# Mutating a nanobody against a DUF4365 protein

The target is a DUF4365 domain-containing protein from Chromobacteriaceae.

Target sequence: MTAWRLVAYKQLNARQKENYNFQKLAAALADYGFNCLRLTDDWEGADFIACHVDGQTFLKVQLKGRLAFDRKYCGKNIHIAFRDGDHFYLYPHDVLLNDVMALGLVKGSDSWEQKGTYHFSSLSQKQLNLLRPYRIAPYRR

Starting nanobody, numbered sequentially along the chain: QVQLQESGGGLVQAGGSLRLSCAASGNIVILINMGWYRQAPGKEREFVAAITLDGSTNYADSVKGRFTISRDNAKNTVYLQMNSLKPEDTAVYYCASLLIDYWGQGTQVTVSS

Predicted complex (target, then binder):
């Protein structure tokens, strides 16, 4: 007797969540022509390289659990990807950091000024609107 | 191989209108989520507007109600309709493919008082 049952995401441990999110993100990117190649090391802050079938577009991607910024990624042409609900977001780190700072966030915070890191525990509607251009829509056809 | 080409900039009087175009050559991926940024002399580049593949739009507060972003997927072209222009809208306007961080060369918009 073999029956496959759904496994709730929150029941997964941290490594399993990472693998789950990578596979789902890679599947979404595949519809847009990307092949995702996992890195064995955290090379220059990237978890994987997204390689487009055009042979010319390559993204260095760090997979995070939430919207986050880190000073160590500045100037490194790093993309960040994360999951929120049923959506994946993929953003150029430095570009979105600048946009968020223009809204009066991140700059002046203790975490950013002292540690050079900042993350959002939850997303407001204003932050979701800012992120919408970076949403990877699931392909429905 | 992919190129983003802005056009439609120029000199216009305050209160006037311009329509910027951004034509892409290459594959469809570069036009998934597109945006406009602008940069005035001595200032940081700032977000203006964005449009997703499904047509959802997003605007900076400074341009809401005056600017409209739209797209024509058959022509691989994104537009920025700019109405009620003000001298502070003077800048170089850049078209961008937001997911892949790819940018055009920019087009100058100058609004005289």

All structures and binding outcomes here are computed predictions, not measurements.

## The CDR3 loop

What does Leu98→Val + Asp101→Ile do in the binder's CDR3?

Result: The variant scores below the starting design, which remains the baseline. Valine keeps leucine's contacts with target Pro133 and Tyr134, and Ile101 adds target Val95 to the existing Pro92 contact. However, binder Tyr37 stops packing against target Asp99. That loss may contribute, but the effects of the two mutations cannot be separated.

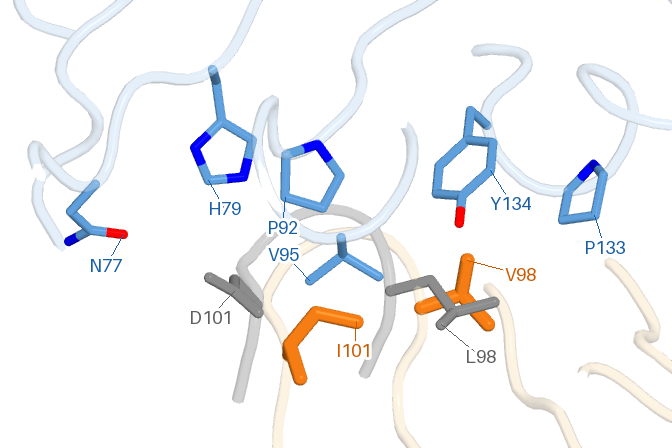
Leu98→Val + Asp101→Ile, with old side chains in gray, new ones in orange, and target residues including Pro92, Val95 and Tyr134 in blue. Each close-up shows one of several predicted models, with close polar atoms joined by dashes; only those that persist from model to model count as bonds in the text.

How does Asn27→Leu + Ile100→Tyr fare across CDR1 and CDR3?

Result: It is predicted to impair binding severely. In the baseline, Asn27 only grazes target Asp54, while Ile100 rests against Thr57 and Leu59 on a target strand. The variant cannot be placed reliably on the target, so its contacts are unknown. A tyrosine ring may be too bulky for the space isoleucine occupies.

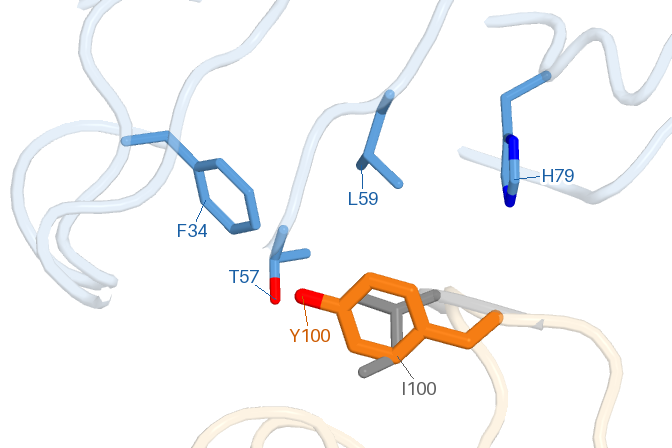
Ile100→Tyr with target Phe34, Thr57, Leu59 and His79.

What happens with Leu98→Arg alone?

Result: This mutation is predicted to be strongly deleterious. Leu98 lies against the rings of target Pro133 and Tyr134, and with arginine there the binder has no dependable modeled position. A long, charged side chain probably suits this largely nonpolar patch poorly.

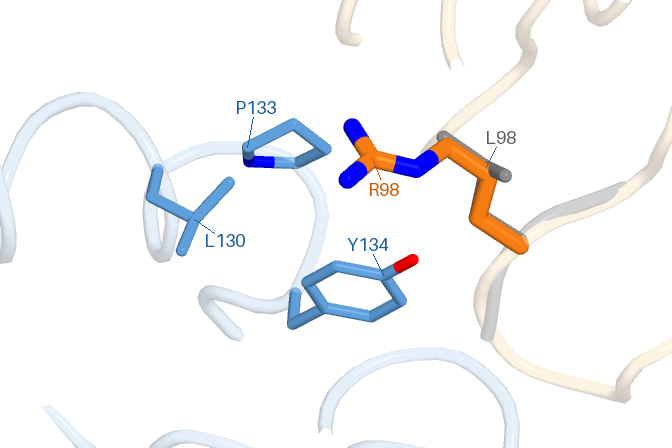
Leu98→Arg, overlaid on the baseline pose, with target Leu130, Pro133 and Tyr134.

## CDR2 and its neighboring loops

How does the complex respond to Asn58→Thr in CDR2?

Result: The mutation is predicted to improve binding and enters the baseline. Asparagine lightly brushes target Asn129, Leu130 and Pro133, and threonine is similarly peripheral, near Asn129, Arg132 and Pro133. These faint contacts do not explain the gain.

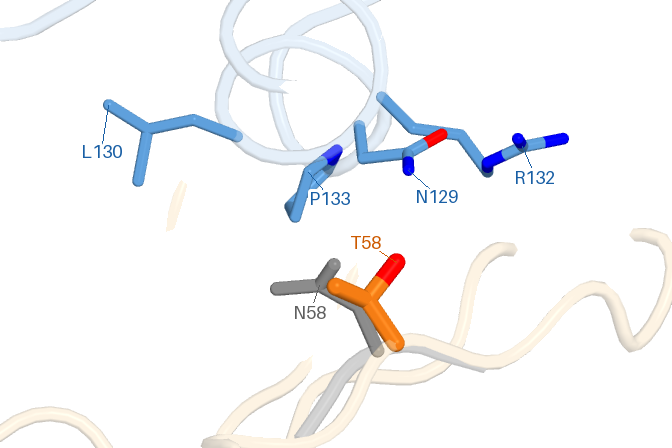
Asn58→Thr with target Asn129, Leu130, Arg132 and Pro133.

What comes of Leu99→Met + Ile100→Trp in CDR3?

Result: The pair scores far below the baseline. Leu99 makes a backbone hydrogen bond with target His79 and contacts Tyr134, while Ile100 meets target Leu59. No reliable bound arrangement emerges for the variant. As with tyrosine earlier, a large ring at position 100 is a plausible cause.

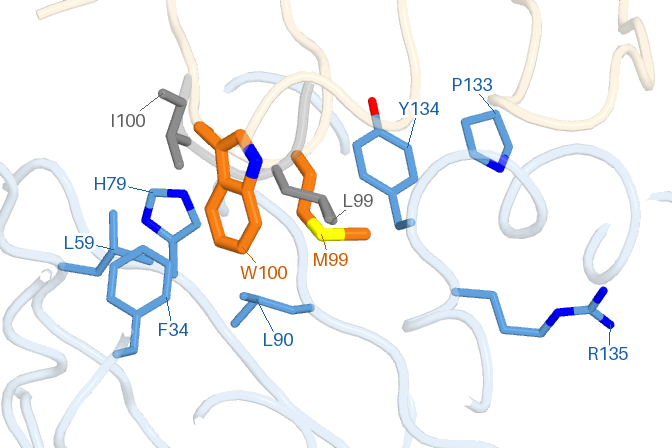
Leu99→Met + Ile100→Trp with target Leu59, His79, Leu90 and Tyr134.

And how does Thr58→Asn + Ile100→Trp compare?

Result: It is predicted to destabilize the complex greatly. Thr58 has only faint contacts in the baseline and Ile100 touches target Leu59, but the variant's placement is too uncertain to compare. Restoring Asn58 makes this the starting design with Trp100 as its only difference, which points to tryptophan as the problem.

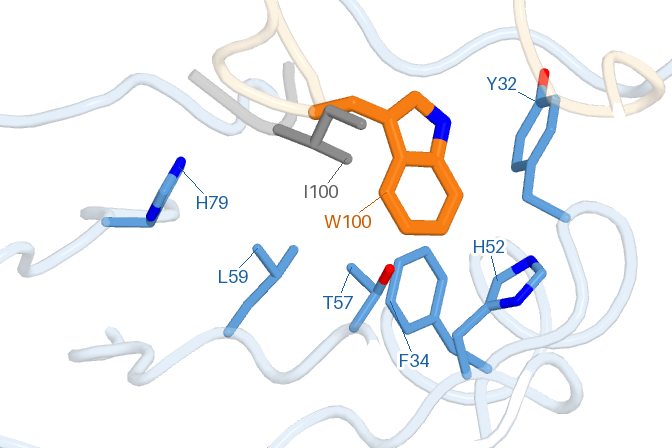
Ile100→Trp with target Phe34, His52, Thr57, Leu59 and His79.

What is the effect of Ile28→Val + Ala50→Arg, in CDR1 and CDR2?

Result: Together they are predicted to diminish binding sharply. Ile28 contacts target His52 and Asp54, and the methyl group of Ala50 sits against target Pro133. The variant yields no trustworthy complex, perhaps because arginine needs much more room than alanine.

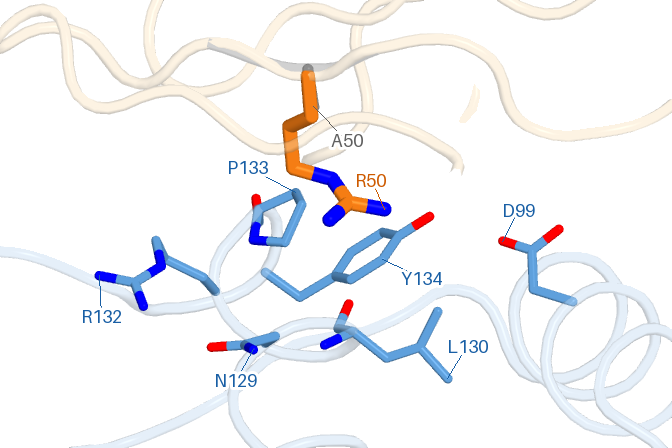
Ala50→Arg, overlaid on the baseline pose, with target Asn129, Arg132, Pro133 and Tyr134.

Where does Ala50→Arg + Leu98→Tyr land?

Result: It scores far below the baseline. Ala50 and Leu98 meet adjacent target residues, Pro133 and Tyr134, and enlarging both leaves the binding geometry unresolved. Crowding around this target loop is a reasonable inference, although neither mutation is isolated.

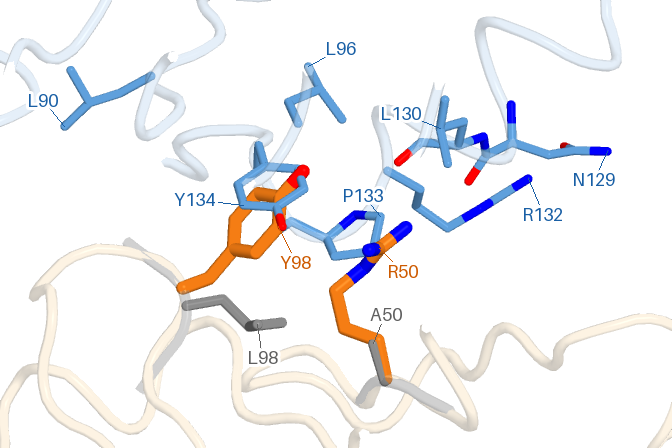
Ala50→Arg + Leu98→Tyr, overlaid on the baseline pose, with target Leu130, Arg132, Pro133 and Tyr134.

## Around target Leu90, Tyr134 and Arg135

What does Leu99→Met + Asp101→Tyr do in CDR3?

Result: The combination is predicted to be highly deleterious. Met99 keeps the backbone bond to target His79 and the Tyr134 contact, and also reaches Arg135 and Ile136. Tyr101 adds target His79 and Val95 to Pro92. Between them, binder Ile100 loses target Leu59, so the new contacts may come at the expense of the loop's fit.

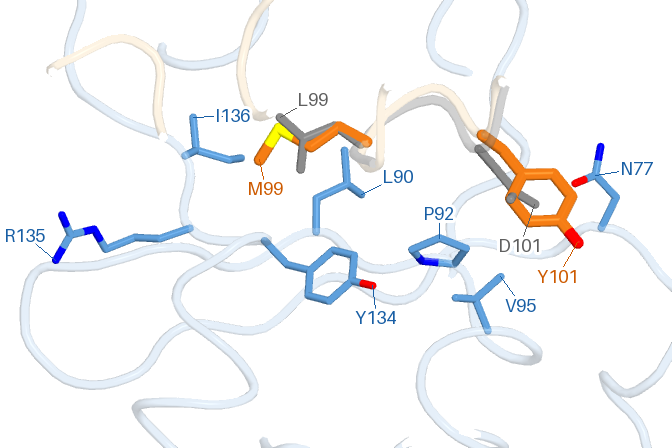
Leu99→Met + Asp101→Tyr with target Pro92, Val95, Tyr134, Arg135 and Ile136.

How does Ser56→Glu + Leu99→Ile fare, spanning CDR2 and CDR3?

Result: The pair is predicted to boost binding, and both mutations carry forward. Where Ser56 only skims target Arg132, Glu56 lies against it and forms salt bridges with both Arg132 and Arg135. Ile99 retains target His79 and Tyr134 and picks up Leu90. Elsewhere, binder Thr58 gains target Asn129, while Ile100 loosens from target Leu59. Pairing an acid with positively charged arginines is an appealing explanation, but isoleucine may share the credit.

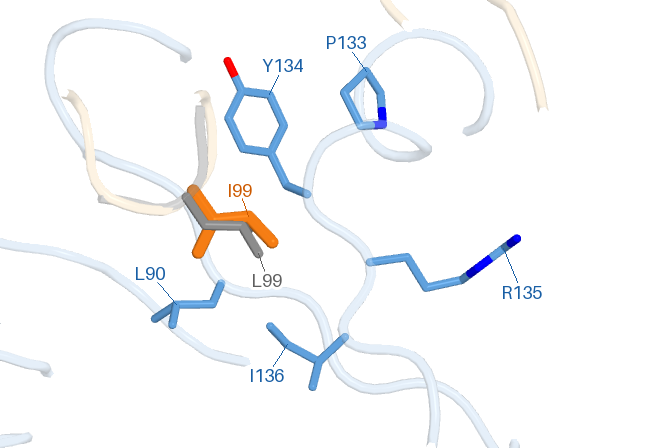
Leu99→Ile with target Leu90, Pro133, Tyr134, Arg135 and Ile136.

What follows from Ile99→Tyr + Ile100→Thr?

Result: This variant is predicted to impair binding greatly. Tyr99 keeps isoleucine's contacts and adds hydrogen bonds to the backbone of target Tyr134 and Arg135, while position 100 remains in only light contact. Binder Val29 and Phe47 gain target His52 and Pro133, but binder Asn33, Tyr37 and Glu56 lose their packing with target Pro133, Asp99 and Arg132, respectively. The new bonds apparently do not offset the wider rearrangement.

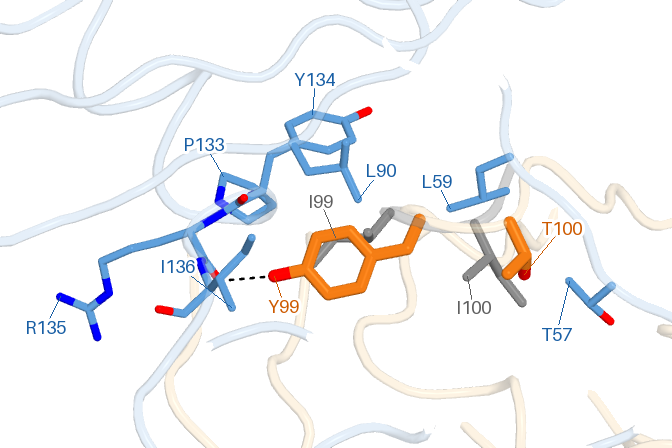
Ile99→Tyr + Ile100→Thr with target Thr57, Leu59, Leu90, Tyr134 and Arg135.

## Target Tyr32, Asp54 and Arg132

What happens with Leu53→Ser + Asp101→Asn, in CDR2 and CDR3?

Result: The variant is predicted to stabilize the complex and becomes the baseline. Leu53 hardly reaches target Tyr32, whereas the small, polar serine sits against it and forms a hydrogen bond. Asn101 keeps the contact with target Pro92 while shedding a negative charge. Binder Asp54 gains a salt bridge to target Arg135 and a contact with Ala137, and binder Phe47 meets target Pro133, although Thr58 loses target Asn129. Serine may let CDR2 settle closer, but neither mutation is tested alone.

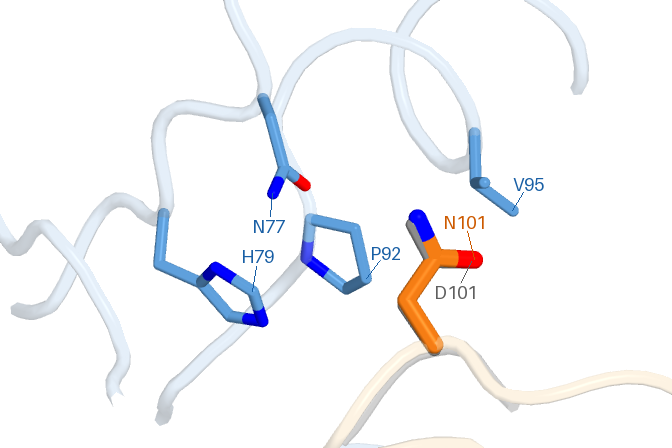
Asp101→Asn with target Asn77, His79, Pro92 and Val95.

How does Asn27→Leu + Ala50→Gln affect the complex?

Result: It scores far below the baseline. Leu27 still touches target Asp54, but its side chain cannot make asparagine's hydrogen bond. Gln50 extends beyond target Pro133 to Arg132, and the binder shifts. Binder Ser53 gains a hydrogen bond to the backbone of target Ala137, while Ile30 loses target His52 and Tyr37 loses both its bond and its packing with target Asp99. This again suggests limited room at position 50, though the missing Asn27 bond may matter too.

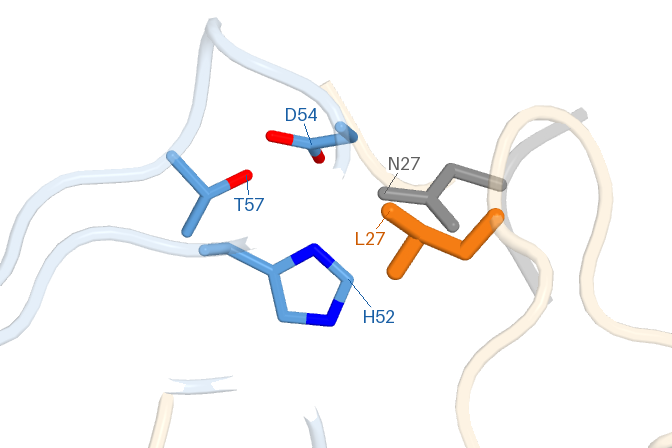
Asn27→Leu with target His52, Asp54 and Thr57.

What about Ile30→Leu + Thr58→Glu, in CDR1 and CDR2?

Result: The pair is predicted to be roughly neutral, and the baseline stays. Leu30 keeps target His52 and adds Thr57. Glu58 keeps target Pro133, reaches Asn129 and forms a salt bridge with Arg132, while binder Tyr37 gains target Val95. Since binder Glu56 already pairs with that arginine, another acid may have little to add.

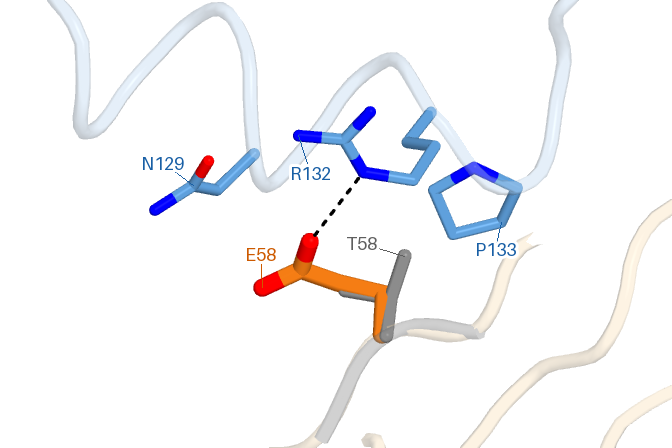
Thr58→Glu with target Asn129, Arg132 and Pro133.

## CDR3 beside target His79 and Pro92

Where does Ile99→Tyr + Asn101→Trp land?

Result: It is predicted to diminish binding. Tyr99 again bonds to the backbone of target Tyr134 and Arg135, but lacks isoleucine's contact with Ile136. Trp101 trades target Pro92 for Val95. Binder Asn33 loses its packing with target Pro133, and Tyr37 lets go of target Asp99. Both Tyr99 variants disturb these same residues, hinting that the ring fits only at a cost elsewhere.

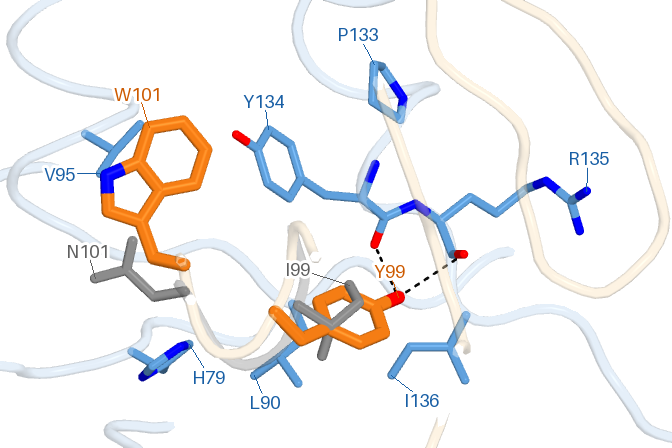
Ile99→Tyr + Asn101→Trp with target His79, Leu90, Val95, Tyr134 and Ile136.

What does Ile99→Gln + Ile100→Asn do?

Result: These mutations are predicted to destabilize the complex severely. Gln99 keeps target His79, Leu90 and Ile136 and bonds to the backbone of Leu90 and Tyr134, but gives up packing against Tyr134. Asn100, like isoleucine, makes only glancing contact. Binder Asn33, Asn101 and Trp103 lose packing with target Pro133, Pro92 and Val95, respectively. Polar amides seem a poor substitute for hydrocarbon on this mostly nonpolar surface.

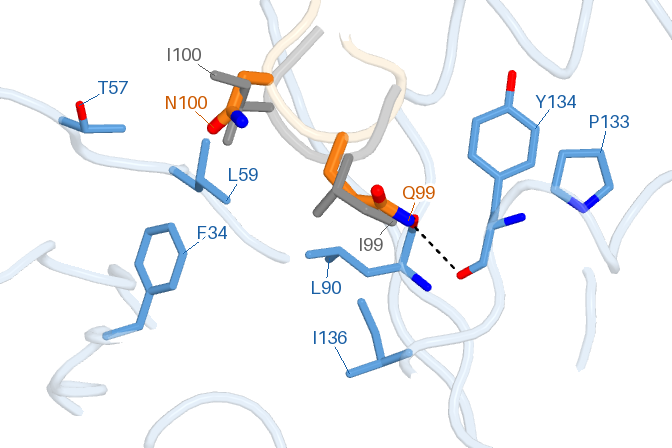
Ile99→Gln + Ile100→Asn with target Phe34, Leu59, Leu90, Tyr134 and Ile136.

## The whole interface

The best design scores far above the start and has a confidently predicted interface. It carries Leu53→Ser + Ser56→Glu + Asn58→Thr + Leu99→Ile + Asp101→Asn.

Final sequence: QVQLQESGGGLVQAGGSLRLSCAASGNIVILINMGWYRQAPGKEREFVAAITSDGETTYADSVKGRFTISRDNAKNTVYLQMNSLKPEDTAVYYCASLIINYWGQGTQVTVSS

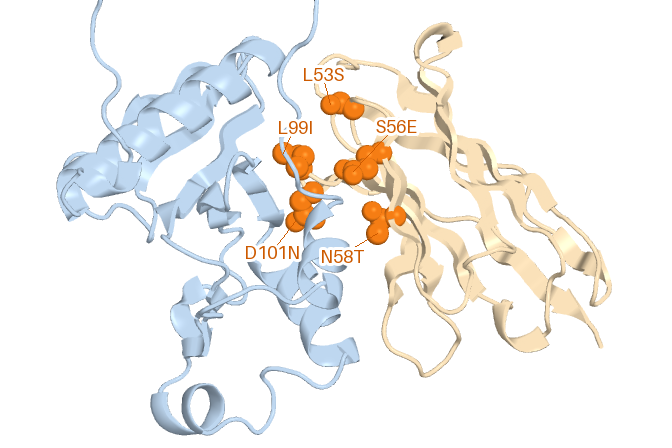
The final complex, with the target in pale blue, the binder in pale orange and side chains that differ from the start as orange spheres.

The predictions favor a binder that surrounds target Pro133 and Tyr134 with closely fitting nonpolar groups: a small Ala50, framework Phe47, and aliphatic Leu98 and Ile99, the last also reaching target Leu90 and Ile136. Ile100 is worth keeping despite its light contacts, since every variant replacing it scores far below its baseline.

Around that patch, the favored design places acidic Asp54 and Glu56 opposite target Arg135 and Arg132, with compact polar residues at binder positions 53, 58 and 101. Of the adopted mutations, only Thr58 shows its predicted benefit in isolation. Hydrogen bonds link binder Asn27 to target Asp54, Asn33 to the backbone of target Pro133 and Arg135, Tyr37 to target Asp99 and Tyr134, and the Ile99 backbone to target His79.

The predictions argue against arginine at binder position 98, large aromatics at 100 and, on the evidence of paired mutations, long side chains at 50 and bulky or polar ones at 99. Extra contacts alone are a poor guide here, especially when they displace existing ones.